How does a small protein grip a helical surface where greasy side chains lie among charged and polar ones? It has to cover the nonpolar patches without stranding polar groups away from water. The surface here belongs to a ribbon-helix-helix CopG domain-containing protein from Hyphomicrobiales, and the binder is a helical minibinder of 83 residues. Every structure and outcome described here is computed, and none is measured.

Target sequence: MTVDDRLEIRITGEEKAALGQRAKAEGIPVSTLMRRGIRAVLQRPGRLEAQDAGAIVALCRRVNSLAARLDTIGANSDEIRALQRDLAQAHADGRSLLER

Starting binder: SDKEVLEDLVYSMFDVLEKQIEEIEKGKSPKEAFILVLKKLSKEEKKLIVNIREEFKKNPDLKEFYIDFEEFFGKNYHILKEN

A model of the two together, with the target as the first chain:
């Protein structure tokens, strides 16, 4: 898909400055930052970025590590409770990663 | 999209593992619990996991996630395709 159209809006000086500061802090062009926002509003998935892919792989491996740990724990209730807490934490981390 | 496929994978793994722990707390061995959880999945849940595997096979950008999929589901995958 080519970027071949344009849209103009009026924004406050404060908004323009904040966008510029955010783009500089992230090391990306303002236009890239704005397109990211447009995709979020339209609820369209962007391409899978390398840092997101790496984080999701790590999450999958963390879940597989918990599954392997479960195979060795047996019926020990204290160890099951510890694993449940670790699983709940992994789940919360995954929600934060995937829903951002 | 690729992100949605990965979300489905991660949430499916969490759901199965949480249910497996519940079955273990009822007295099942880890292996028996895992097999039982897979058998109890709805037709829709089973189809979702099968579709995830098919997406991984046809998309080279997702190849390394197929390794994690196979580690978690692989030896019991036949249960998801039965019925």
């Amino acid at each position: 898909m080519t970027v071949d159209d344009r849209l103009e809006i009026r924004i406050t000086g404060e908004e323009k400055a904040a966008l510029g500061q955010r783009a500089k802090a992230e090391g990306i062009p303002v236009s890239t930052l704005m397109r990211r926002g447009i995709r979020a509003v339209l609820q369209r998935p962007g391409r899978l970025e390398a840092q997101d892919a790496g984080a999701i792989v790590a999450l999958c491996r963390r879940v597989n590590s918990l599954a392997a740990r479960l195979d060795t724990i047996g019926a020990n209730s204290d160890e099951i409770r510890a694993l449940q807490r670790d699983l709940a934490q992994a789940h919360a981390d995954g929600r934060s990663l995937l829903e951002r | 999209s690729d992100k949605e496929v990965l979300e489905d994978l991660v949430y499916s793994m969490f759901d199965v593992l949480e249910k497996q722990i519940e079955e273990i707390e009822k007295g099942k061995s880890p292996k028996e619990a895992f097999i039982l959880v897979l058998k109890k999945l709805s037709k829709e849940e089973k189809k979702l996991i099968v579709n995830i595997r098919e997406e991984f096979k046809k998309n080279p950008d997702l190849k390394e996630f197929y390794i994690d999929f196979e580690e978690f589901f692989g030896k019991n995958y036949h249960i998801l395709k039965e019925n």

The binder meets the target mainly through its first and fourth helices. Each step makes one edit to the best design so far and is compared with that design.

Glu18, in the binder's first helix, lies against the target's Leu87 and hydrogen bonds to its His91. What does E18F do?

Prediction: The design is predicted to bind more tightly, and E18F is carried forward. Phe18 rests on both Leu87 and His91, and a ring probably covers this pair well enough to outweigh the lost hydrogen bond. Elsewhere, binder Asp8 gains a salt bridge to target Arg36, while binder Met13 loses contact with target Cys60.

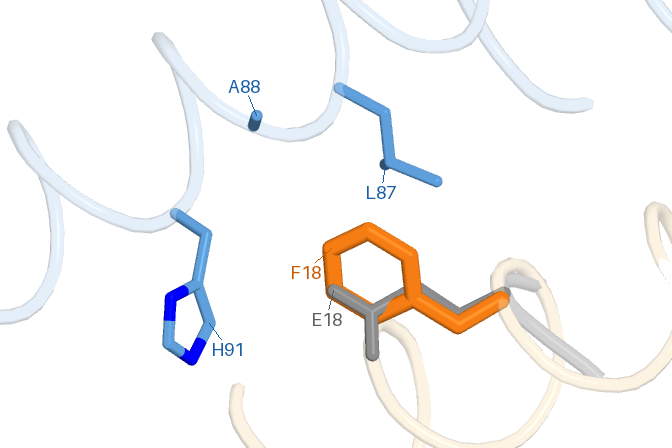
E18F near target Leu87, Ala88 and His91, with the old binder laid onto the new pose, the old side chain gray, the new one orange and target residues blue. Only one of the repeated predictions is pictured each time, with dashes for its possible hydrogen bonds; some don't hold up in repeat predictions, and the text doesn't count them.

The binder's Leu48, in its third helix, only grazes target Arg36. How does L48F fare?

Prediction: Modelled binding is about the same, so the edit is dropped. Phe48 finds no lasting contact with the target. Some contacts shift along the first helix, with no evident net effect.

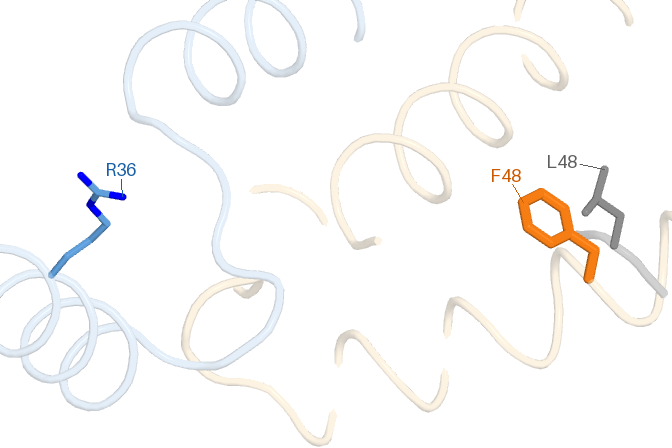
L48F with target Arg36.

In the fourth helix, binder Glu64 brushes target Val57. What follows from removing its charge with E64Q?

Prediction: Expected affinity hardly moves, and Glu64 stays. Gln64 settles against Val57 and the Asp8 salt bridge disappears. The charge at position 64 seems to matter little.

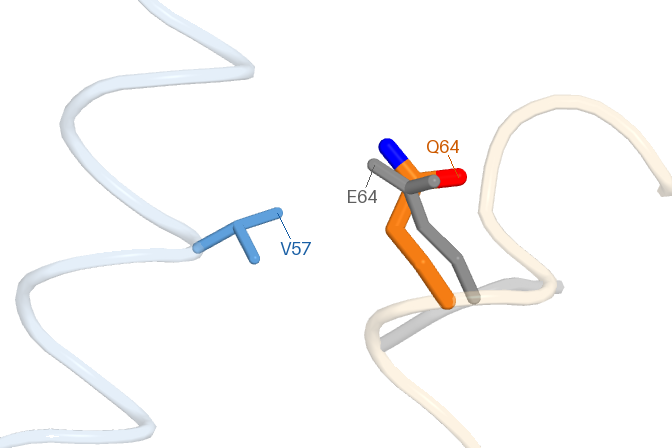
E64Q beside target Val57.

Binder Phe14, midway along the first helix, sits among the target's Val63, Leu87, Ala90 and His91. What happens with F14Q?

Prediction: This design is predicted to bind far more weakly and is set aside. Gln14 still touches Val63 and His91 and hydrogen bonds to the backbone of Ala90, but it loses Leu87. A slim polar amide is probably a poor substitute for a ring in this largely nonpolar pocket.

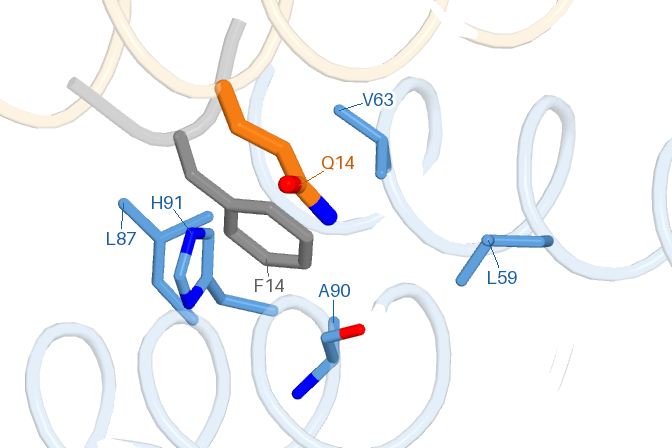
F14Q among target Leu59, Val63, Leu87, Ala90 and His91.

Early in the first helix, binder Glu7 forms a salt bridge with target Arg39 and leans on target Leu98. What comes of reversing its charge with E7K?

Prediction: Tighter binding is predicted, and the best design so far now carries E18F and E7K. Lys7 keeps the Leu98 contact and pairs with target Glu99, while both the Arg39 bridge and the one from Asp8 are lost. A positive side chain likely suits the neighborhood of Glu99 better than a negative one.

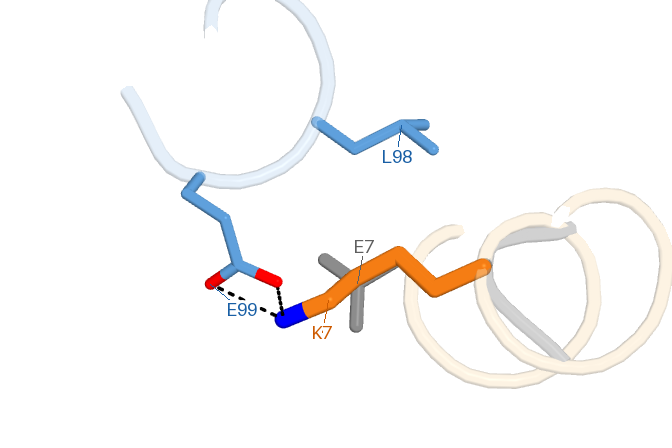
E7K near target Leu98 and Glu99, with the old binder laid onto the new pose.

Met13, in the binder's first helix, touches target Val63. How does M13I, an exchange of nonpolar residues, turn out?

Prediction: The variant is expected to bind much more weakly, so Met13 remains. Ile13 still reaches Val63, but binder Leu6 loses target Leu48 and binder Phe72 loses target Asn64. These changes do not fully explain so large an effect. Isoleucine branches close to the backbone and may disturb a fit that flexible methionine allows.

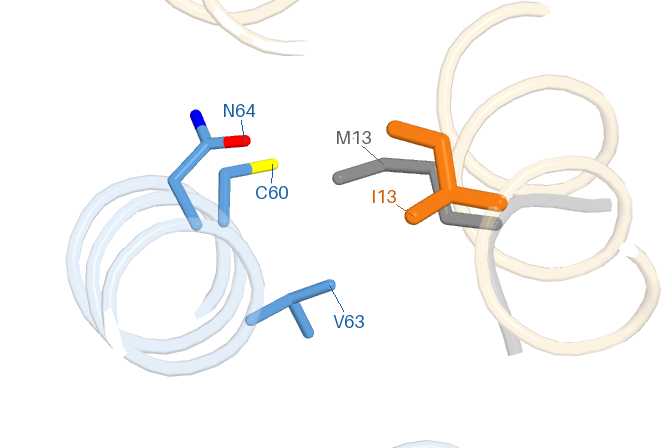
M13I with target Cys60, Val63 and Asn64.

One helical turn along, binder Leu17 nestles against the target's Ala67 and Leu87. What is the effect of L17Y?

Prediction: The design is predicted to bind far more weakly, and Leu17 is retained. The model cannot place this binder reliably, so its new contacts are unknown. One plausible reading is that tyrosine's bulk and hydroxyl do not fit a snug nonpolar space.

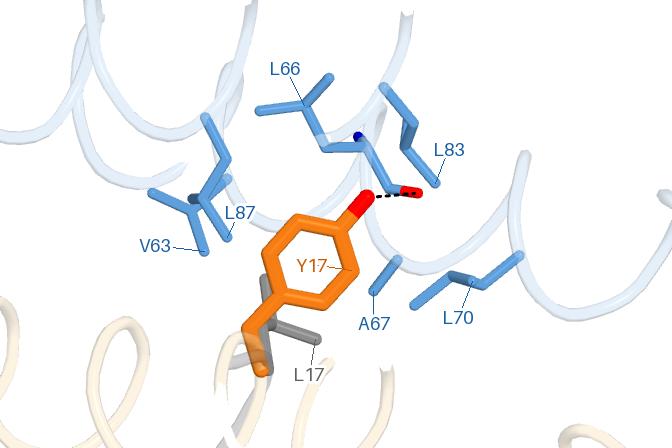
L17Y with target Val63, Leu66, Ala67, Leu70, Leu83 and Leu87.

Near the end of the first helix, binder Glu25 contacts target Ile80 and hydrogen bonds to target Gln84. What does trimming it with E25A do?

Prediction: Computed binding is essentially unchanged, and the edit is not kept. Ala25 lacks the hydrogen bond and only skims Ile80, while binder Phe18 and Ile21 pick up nonpolar contacts. The bond may be worth little at the edge of the site, where water can replace it.

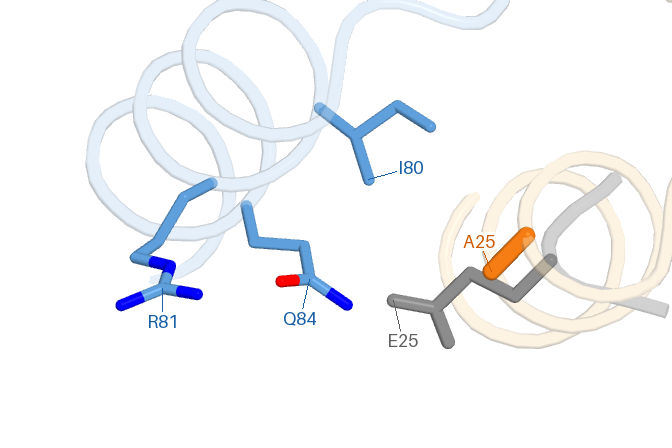
E25A near target Ile80, Arg81 and Gln84.

Binder Phe72, in the fourth helix, covers the target's Asn64 and Ala67. Where does F72L leave the design?

Prediction: It comes out about level in predicted affinity, and Phe72 stays. Leu72 makes only glancing contact with the same residues, which suggests that close packing by this ring is not essential.

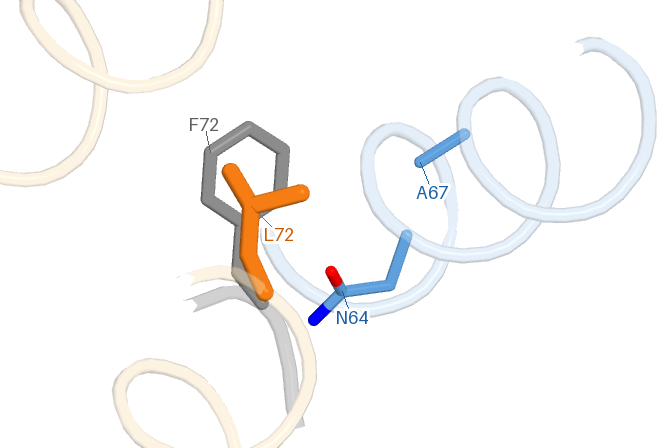
F72L beside target Asn64 and Ala67.

Near the start of the first helix, binder Leu6 rests on the target's Leu48 and Ile56. How does L6Y compare?

Prediction: It is predicted to bind more weakly and is discarded. Tyr6 keeps Ile56 but loses Leu48, and binder Lys3 slips off target Leu98. Leucine's compact, wholly nonpolar shape probably matches this patch better than a long ring with a polar tip.

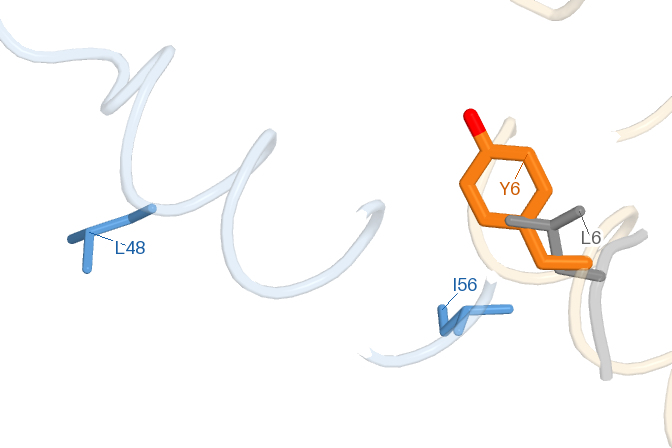
L6Y with target Leu48 and Ile56.

Binder Pro60 lies in a loop and has no stable contact with the target. What does P60L change?

Prediction: The model shows no real difference in binding, so proline remains. Leu60 also stays clear of the target, leaving its nonpolar surface with no apparent partner there.

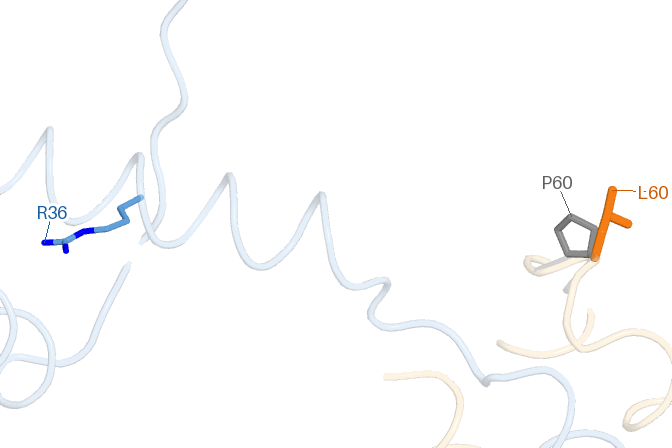
P60L with target Arg36.

Binder Ile24, late in the first helix, meets target Leu70. What results from shortening it with I24V?

Prediction: Binding is expected to be much the same, and the edit is left behind. Val24 still meets Leu70, while contacts elsewhere are both gained and lost. The smaller side chain appears sufficient.

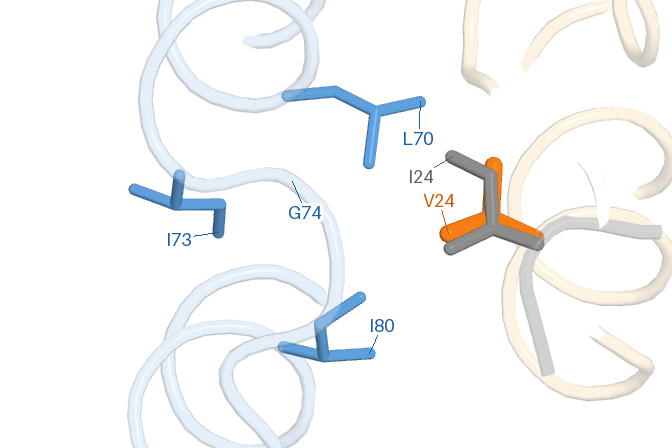
I24V near target Leu70, Ile73, Gly74 and Ile80.

On the same helix, binder Ile21 lies against the target's Leu70 and Gln84. What about moving its branch point with I21L?

Prediction: Predicted affinity holds steady, and Ile21 is retained. Leu21 keeps both partners, so this spot seems to accept either shape.

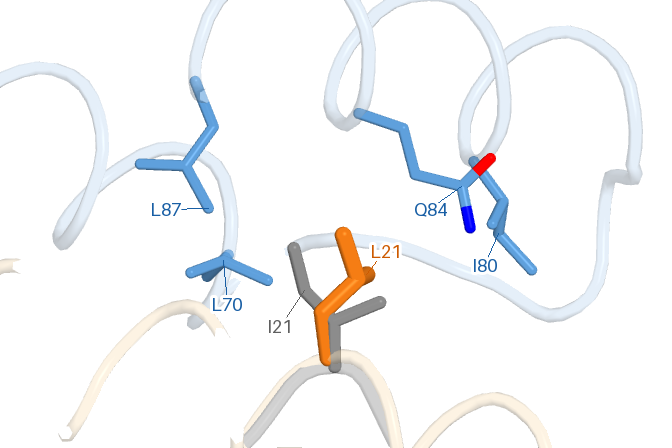
I21L among target Leu70, Ile80, Gln84 and Leu87.

In the fourth helix, binder Glu71 touches target Asn64. How does the design respond to E71H?

Prediction: The two versions are computed to bind about equally, so Glu71 stays. His71 makes the same contact, which apparently needs no negative charge.

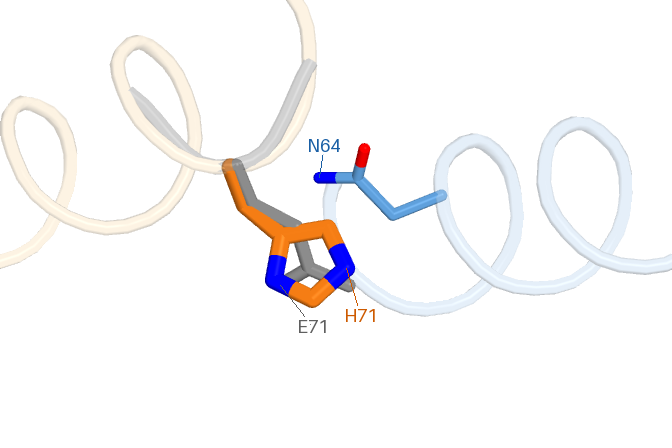
E71H beside target Asn64.

Binder Lys7 lies along target Leu98 and forms a salt bridge with target Glu99. What does K7R bring?

Prediction: Modelled binding is about unchanged, and lysine is kept. Arg7 packs against Leu98 and hydrogen bonds to its backbone, without the Glu99 bridge, while binder Lys3 pairs with target Asp52. Since both basic residues fare alike, the gain over glutamate may reflect the change of charge more than one particular bridge.

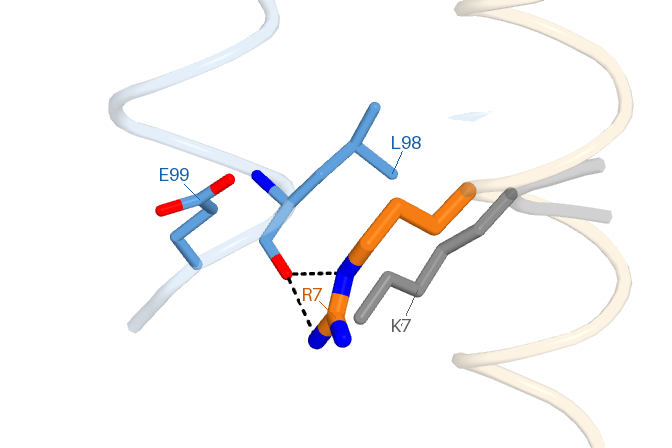
K7R near target Leu98 and Glu99.

Binder Glu25 still touches target Ile80 and hydrogen bonds to target Gln84. How does a short polar replacement, E25S, perform?

Prediction: No appreciable change in affinity is predicted, and Glu25 remains. Ser25 just brushes Ile80 and makes no bond to Gln84, while binder Ile24 gains target Ile73. As with alanine, the long acidic side chain seems dispensable.

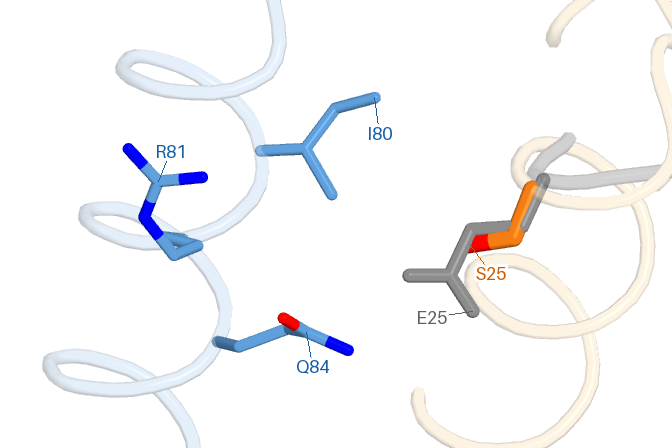
E25S near target Ile80, Arg81 and Gln84.

The best design overall carries E18F and E7K. It is predicted to bind far more tightly than the starting binder, and its interface is modelled with confidence.

Final binder: SDKEVLKDLVYSMFDVLFKQIEEIEKGKSPKEAFILVLKKLSKEEKKLIVNIREEFKKNPDLKEFYIDFEEFFGKNYHILKEN

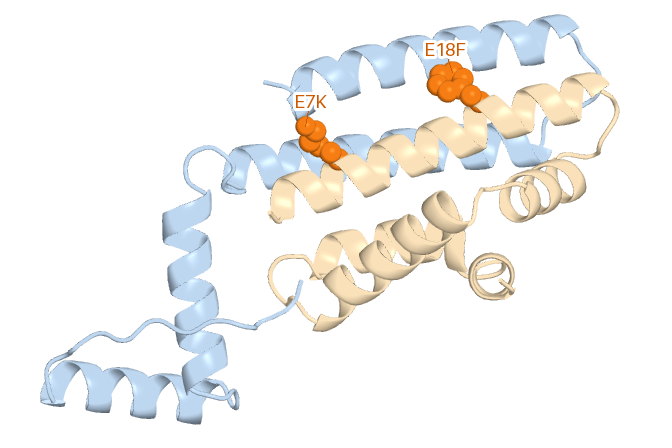
The whole final complex, with the target pale blue, the binder pale orange and the side chains that differ from the start as orange spheres.

What, then, does this target want from a binder? The predictions favor a well-fitted nonpolar stripe along the first helix: leucine at position 6 against target Leu48 and Ile56, flexible methionine at 13 against Val63, phenylalanine at 14 among Val63, Leu87, Ala90 and His91, and leucine at 17 against Ala67 and Leu87. They also favor an aromatic ring at 18, over target Leu87 and His91, and lysine or arginine at 7, near target Leu98 and Glu99. Binder Val10, Tyr11, Phe65 and Asp68 contact the target too, but no step tests them.

The predictions argue against tyrosine at 6 or 17, isoleucine at 13 and glutamine at 14, so neither extra bulk nor a new hydrogen bond guarantees a gain. Binder positions 21, 24, 25, 64, 71 and 72 tolerate the replacements tried, as do 48 and 60, which lie largely off the interface. In these models, shape matters most along the nonpolar stripe, while the margins leave room for choice.